Engineer: A phenylalanine on a strand of ribosome-binding factor A, from the Parcubacteria group, sits among several side chains of our 70-residue minibinder.

The target sequence is: MSHNAERLASFLGREVTEFLLRHAVMPEGAFFSVSRVLLDNALDKAQVFILIFPDKLAHESFTEIKHSEREVRKYIASRLKRHKIPHIKFVLDTTQTKQVRLEKLLENIENN

The starting binder is: NLSDEEKREILKNLSESGIAQIKYALSKGKTELAKIAVAIFGEAVDIVAEEIGDEELAKKIKKKLRKLLQ

Predicted complex (target, then binder):
Amino acid sequence: MSHNAERLASFLGREVTEFLLRHAVMPEGAFFSVSRVLLDNALDKAQVFILIFPDKLAHESFTEIKHSEREVRKYIASRLKRHKIPHIKFVLDTTQTKQVRLEKLLENIENN
Amino acid sequence: NLSDEEKREILKNLSESGIAQIKYALSKGKTELAKIAVAIFGEAVDIVAEEIGDEELAKKIKKKLRKLLQ
């Protein structure tokens, strides 16, 4: 990725995180992270990868996040000084190695 | 297959997401949720840092997360 693409990807990751924290209606006990932002060469489309913990809440949480794509783009447009704002596509990050130990930890915290 | 550089970017993003979520929980008076987030994001950071063999980076990030509870 070019410098410009890297700076934009970092900006998008932070702004998406802030928006989702304040506006996404997620099930109780769900946590998320933006793990990667991949931009196309024209900077017209951004894939925003979301890790969700625990796995049992991932589908429900991701459905809520996915529904916010247009509102997230509007939020980003209000904060970004560019004439062209990337379209946002959320992608669920299903990396297996990150979920096993986390699932056990969350299970213990739930006390059942 | 992600490269070590890509995994380092994921660690940075996990750190930033964890900080944001812990601060948000604390801003709502949800101290127990913030403590859970410190534990969860700490474990996530450990998992990725082990994959690149950088235990010191994980310790630094986890220390930063824990300090938010002070």

Analyst: That is target Phe31, covered by the binder's second helix, while the first helix runs along target Phe32 to Arg36. Every structure and binding effect here is computed, not measured.

Engineer: Binder Ile10, in the first helix, only grazes target Ser35 and Arg36. Would the Ile10Trp mutant lose grip?

Analyst: No, its predicted grip stays about the same. Tryptophan rests against target Ser35 and Leu51, but binder Asn13 and Ser17 exchange hydrogen-bond partners, which may offset the added contact. The starting design stays.

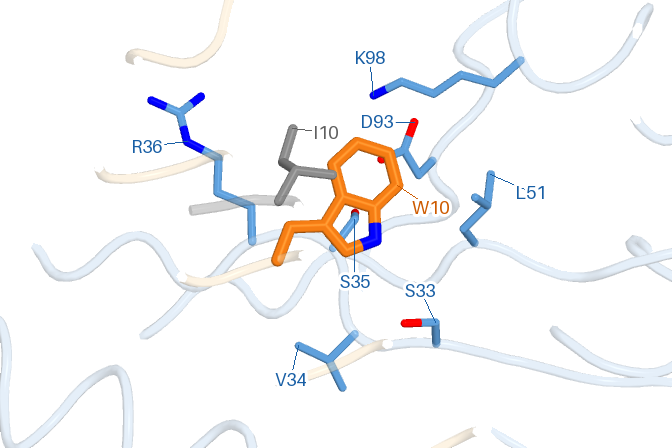
Ile10Trp near target Ser35, Arg36 and Leu51, with the old side chain gray, the new one orange and target residues blue. Each close-up shows one of several predicted models, with close polar atoms joined by dashes; some don't hold up in repeat predictions, and the text doesn't count them.

Engineer: Binder Val48, in the second helix, has no lasting target contact. What verdict would you give Val48Tyr?

Analyst: Neutral; modelled binding is flat, so valine stays. Tyrosine just brushes target Leu51 and Thr95, probably burying too little surface to matter.

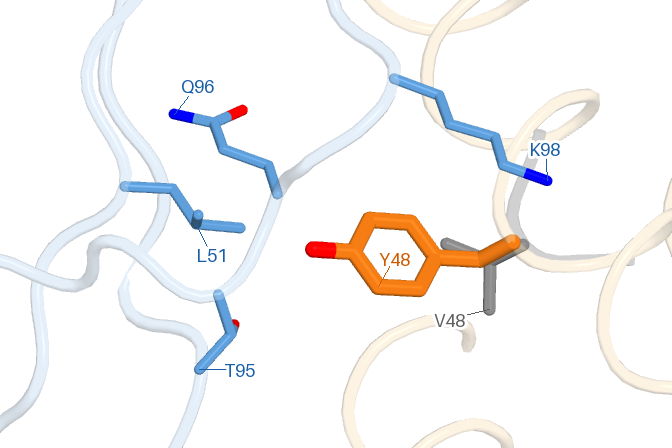
Val48Tyr beside target Leu51 and Thr95.

Engineer: Binder Leu14 lightly touches target Ser33 and Leu51, and binder Phe41 lies against target Phe31. Which direction does binding move with Leu14Asp plus Phe41Ile?

Analyst: Sharply downward in the prediction, so both are dropped. No reliable bound arrangement emerges. Burying a charge or removing an aromatic partner could each be costly, but the pair doesn't separate them.

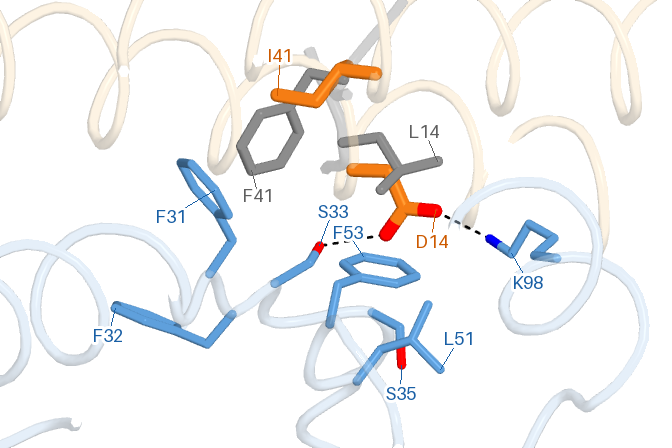
Leu14Asp and Phe41Ile with target Phe31, Ser33 and Leu51.

Engineer: Binder Ala20 skims target Thr17, Glu18 and Leu21. Can you tell me whether Ala20Met improves or worsens binding?

Analyst: Neither; it looks neutral in the model, and alanine stays. Methionine lies along target Thr17 and Glu18, while binder Ser17 loses its hydrogen bond to the target's Val34 backbone, perhaps an even trade.

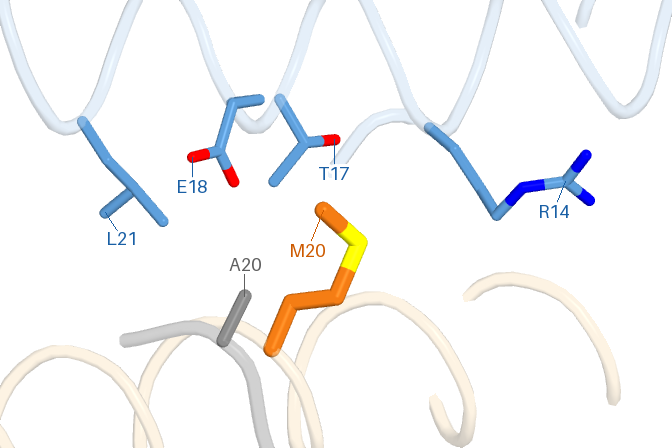
Ala20Met beside target Thr17, Glu18 and Leu21.

Engineer: Binder Ile36 contacts target Phe31 and Ile109, and binder Ile40 contacts target Phe31, Phe53, Leu105 and Leu106. Do Ile36Gln and Ile40Thr together make the binder less effective?

Analyst: No, it is predicted to bind better, becoming the best design so far. The binder shifts. Both smaller or more polar replacements keep target Phe31, and Thr40 keeps target Phe53, but their other contacts go, as does binder Glu43's salt bridge to target Arg101. Binder Gln21 now reaches target Phe31. A better seat around that ring is possible, though the contacts don't clearly explain the gain.

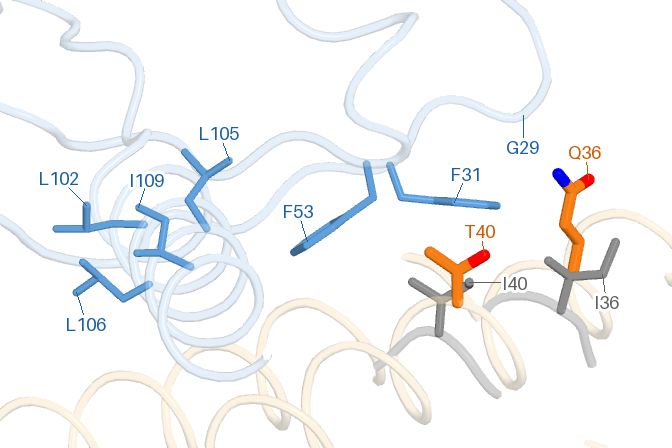
Ile36Gln and Ile40Thr with target Phe31, Phe53, Leu105 and Ile109.

Engineer: Binder Gln21 touches target Leu21, Phe31 and Phe32, and hydrogen-bonds to that last residue's backbone. Would Gln21Val loosen the grip?

Analyst: Yes, the predicted grip loosens greatly, so glutamine stays. Valine keeps target Leu21 and Phe31 but loses Phe32. Its short, nonpolar side chain cannot supply the hydrogen bond, a likely cause.

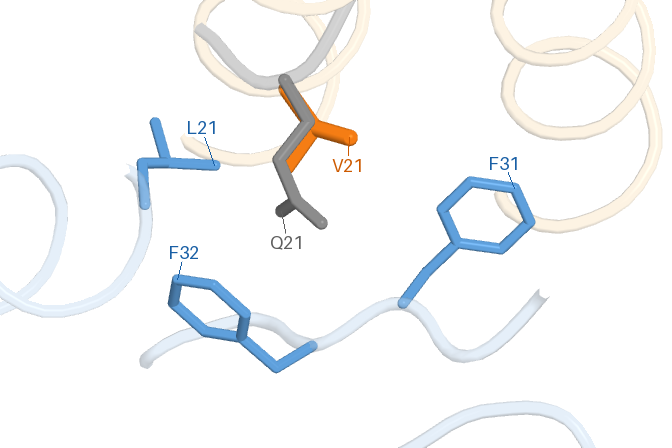
Gln21Val among target Leu21, Phe31 and Phe32.

Engineer: Binder Asn13 hydrogen-bonds with target Ser33 and Ser35, while binder Glu51 hardly reaches target Gln96 and Val100. What is your verdict on Asn13Tyr with Glu51Lys?

Analyst: Unfavourable; computed binding goes down, and neither is kept. Tyrosine spreads over target Val34 to Val37 without those hydrogen bonds, and lysine forms a salt bridge with target Glu103. The lost bonds may outweigh the additions, though either substitution could be responsible.

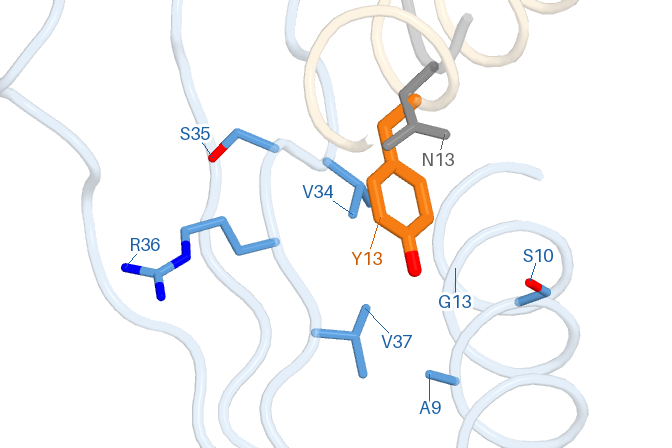
Asn13Tyr along target Val34, Ser35, Arg36 and Val37.

Engineer: Back to binder Ala20, at the fringe of target Thr17, Glu18 and Leu21. Which way does binding move with Ala20Glu?

Analyst: Nowhere; the prediction stays flat and alanine remains. Glutamate only grazes target Leu21. Together with the methionine result, that suggests a tolerant rim position.

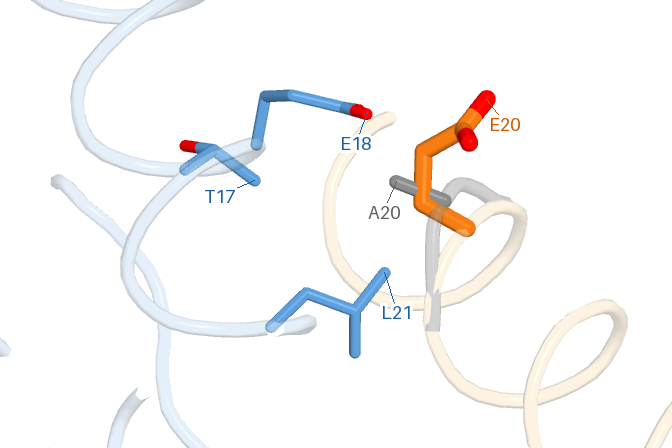
Ala20Glu near target Thr17, Glu18 and Leu21.

Engineer: Binder Tyr24 leans on target Leu21, and binder Ala44 on target Phe53. Does Tyr24Phe with Ala44Leu improve or worsen binding?

Analyst: It worsens predicted binding, so the pair is discarded. Both positions keep their partners, but binder Leu14 loses contact with target Phe53. The bulkier Leu44 may crowd that ring, though this mutant alone cannot show it.

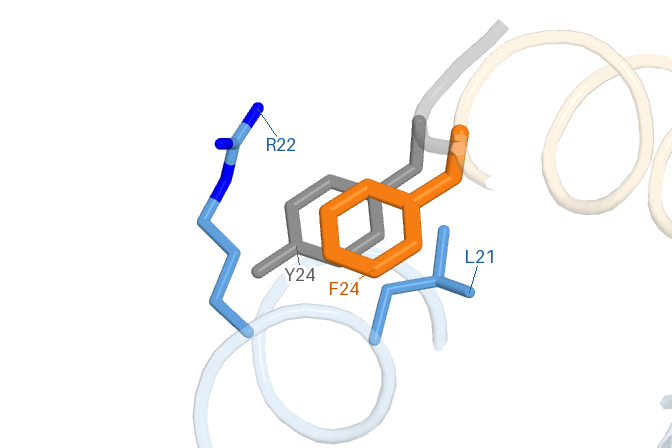
Tyr24Phe beside target Leu21 and Arg22.

Engineer: Binder Gln21 still meets target Leu21, Phe31 and Phe32, with its bond to the backbone. Does Gln21His make the binder less effective?

Analyst: No, more effective in the model, and this is now the best design so far. Histidine keeps the same partners and hydrogen bond, so contacts alone don't explain it. Perhaps its rigid ring fits more snugly while offering the polar group that valine lacks.

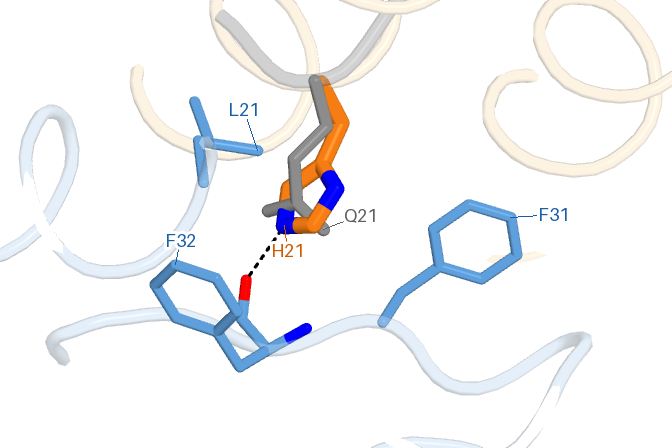
Gln21His among target Leu21, Phe31 and Phe32.

Engineer: Binder Ser17 touches and hydrogen-bonds to target Ser33. Would the Ser17His mutant lose grip?

Analyst: Yes, its grip is expected to loosen, so it is set aside. Histidine actually adds hydrogen bonds to target Thr17 and the Val34 backbone. The contacts don't account for the loss, though fitting a ring here may cause strain.

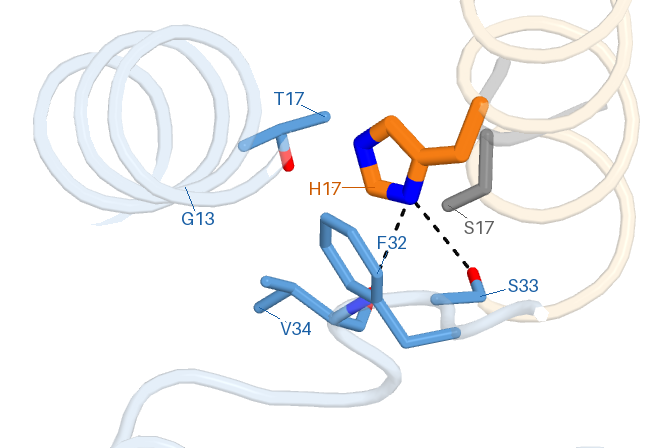
Ser17His with target Thr17, Ser33 and Val34.

Engineer: Binder Glu16 has no regular partner on the target, and binder Ser17 bonds to target Ser33. How do you judge Glu16Arg with Ser17Asp?

Analyst: Favourable; predicted binding goes up, making this the best design so far. Arginine lies against target Gly13 and Arg14, aspartate hydrogen-bonds to target Thr17 and Ser33, and both bond to the target's Val34 backbone. Binder Leu2 and Ile10 also settle onto target Arg36. The pair plausibly ties the binder to the target's helix and strand at once, without histidine's bulk at position 17.

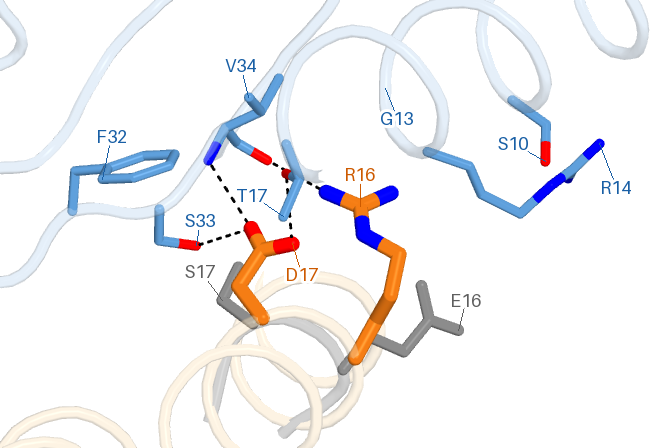
Glu16Arg and Ser17Asp with target Gly13, Arg14, Thr17, Ser33 and Val34.

Engineer: Binder Leu14 now brushes target Ser33, Leu51 and Gln96, and binder Leu33 rests on target Phe31. Where does binding go with Leu14Asn plus Leu33Trp?

Analyst: Steeply downward, as computed, with no dependable placement on the target. Both leucines stay. Tryptophan may be too large, or position 14 may need a hydrophobic residue. Both mutants with a polar residue there fare badly, but each carries another substitution.

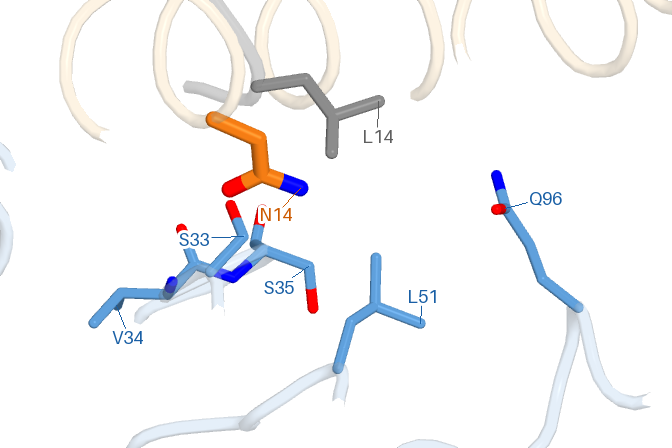
Leu14Asn, laid onto the earlier design's pose, near target Ser33, Leu51 and Gln96.

Engineer: Binder Asp17 bonds to target Thr17, Ser33 and Val34. Does reverting it alone, Asp17Ser, improve or worsen binding?

Analyst: It worsens modelled binding, so aspartate stays. Serine holds only target Ser33, and binder Arg16 loses target Gly13 and its bond to Val34. Aspartate therefore contributes in this setting, perhaps partly by positioning the arginine.

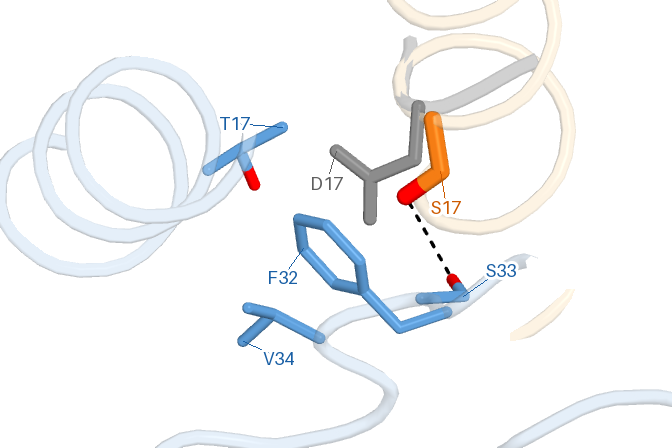
Asp17Ser beside target Thr17, Ser33 and Val34.

Engineer: Binder Ile47 sits against target Gln96 and Arg101. Does Ile47Lys leave the binder less effective?

Analyst: No, about equally effective by prediction, and isoleucine stays. Lysine replaces that packing with a hydrogen bond to the target's Gln96 backbone, while binder Ala44 loses its bond to the same residue. The changes may cancel.

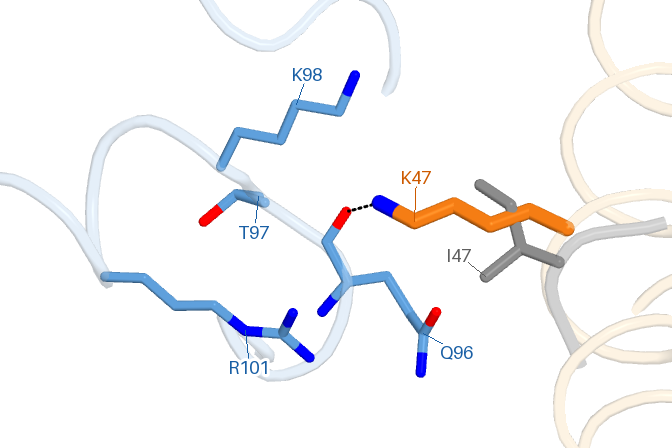
Ile47Lys near target Gln96 and Arg101.

Engineer: Binder Tyr24 currently contacts target Leu21 and Arg22. Would Tyr24Phe on its own cost any grip?

Analyst: No, the computed grip is about the same, and tyrosine stays. Phenylalanine keeps both contacts, so the hydroxyl seems dispensable. That points toward Ala44Leu in the earlier pair, although the surrounding design has changed.

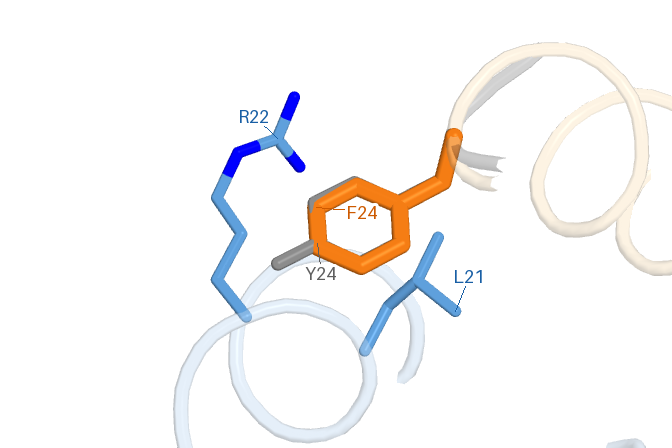
Tyr24Phe with target Leu21 and Arg22.

Engineer: Binder Asp17 links target Thr17, Ser33 and Val34, and binder Ala37 touches target Phe31. What verdict does Asp17Asn with Ala37Tyr get?

Analyst: Strongly unfavourable; predicted binding falls far, and neither is kept. There is no trustworthy complex to inspect. Tyrosine could collide with target Phe31, or losing aspartate's charge could unsettle the polar network.

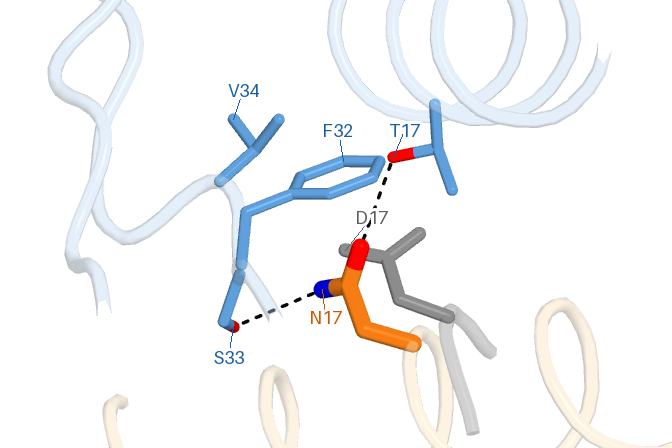
Asp17Asn near target Thr17, Ser33 and Val34.

Engineer: Binder Tyr24 meets target Leu21 and Arg22, and binder Thr40 meets target Phe31 and Phe53. Which direction does binding take with Tyr24Phe plus Thr40Ile?

Analyst: Neither; it stays flat in the model, so nothing is carried forward. Both positions keep their partners, though binder Ala44 and Ile47 lose hold of target Gln96. Threonine's hydroxyl appears unnecessary here.

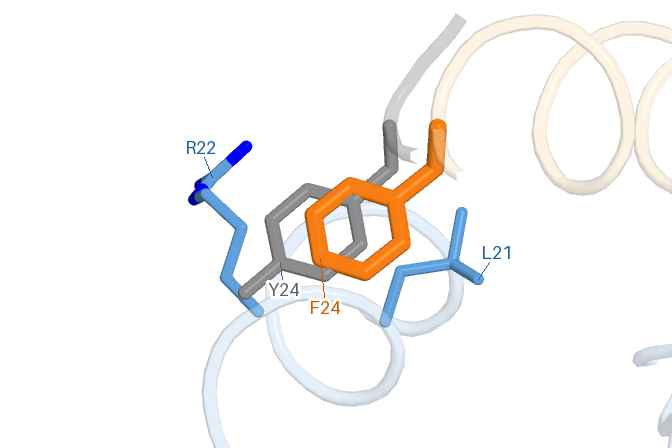
Tyr24Phe next to target Leu21 and Arg22.

Engineer: Which design is best overall?

Analyst: The one carrying Glu16Arg, Ser17Asp, Gln21His, Ile36Gln and Ile40Thr. It is predicted to bind far better than the start, with a confidently modelled interface.

Its sequence is: NLSDEEKREILKNLSRDGIAHIKYALSKGKTELAKQAVATFGEAVDIVAEEIGDEELAKKIKKKLRKLLQ

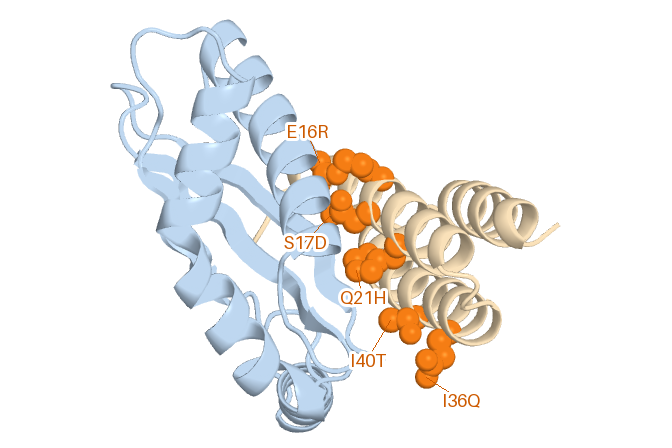
The whole final complex, with the target pale blue, the binder pale orange and side chains that differ from the start as orange spheres.

Engineer: What does this target want from a binder?

Analyst: On the first helix, the predictions favor hydrogen bonds to the target's strand from Phe32 to Ser35. Binder Asn13, Arg16 paired with Asp17, and His21 supply them. Fit seems to matter as much as bonding, since histidine helps at position 21 and hurts at 17. On either side, binder Glu6 pairs with target Arg36, and either aromatic ring tried at 24 covers target Leu21 and Arg22.

On the second helix, they favor a close fit around target Phe31 and Phe53, made by binder Leu33, Gln36, Ala37, Phe41 and Ala44, with threonine or isoleucine at 40. The substitutions tried at binder positions 10, 20, 47 and 48 bring no predicted gain.

The clearest things to avoid are valine at 21 and giving up aspartate at 17. With less certainty, because the evidence comes from paired substitutions, the predictions also discourage tyrosine at 13, a polar residue at 14, losing the ring at 41, and extra bulk at 33, 37 or 44.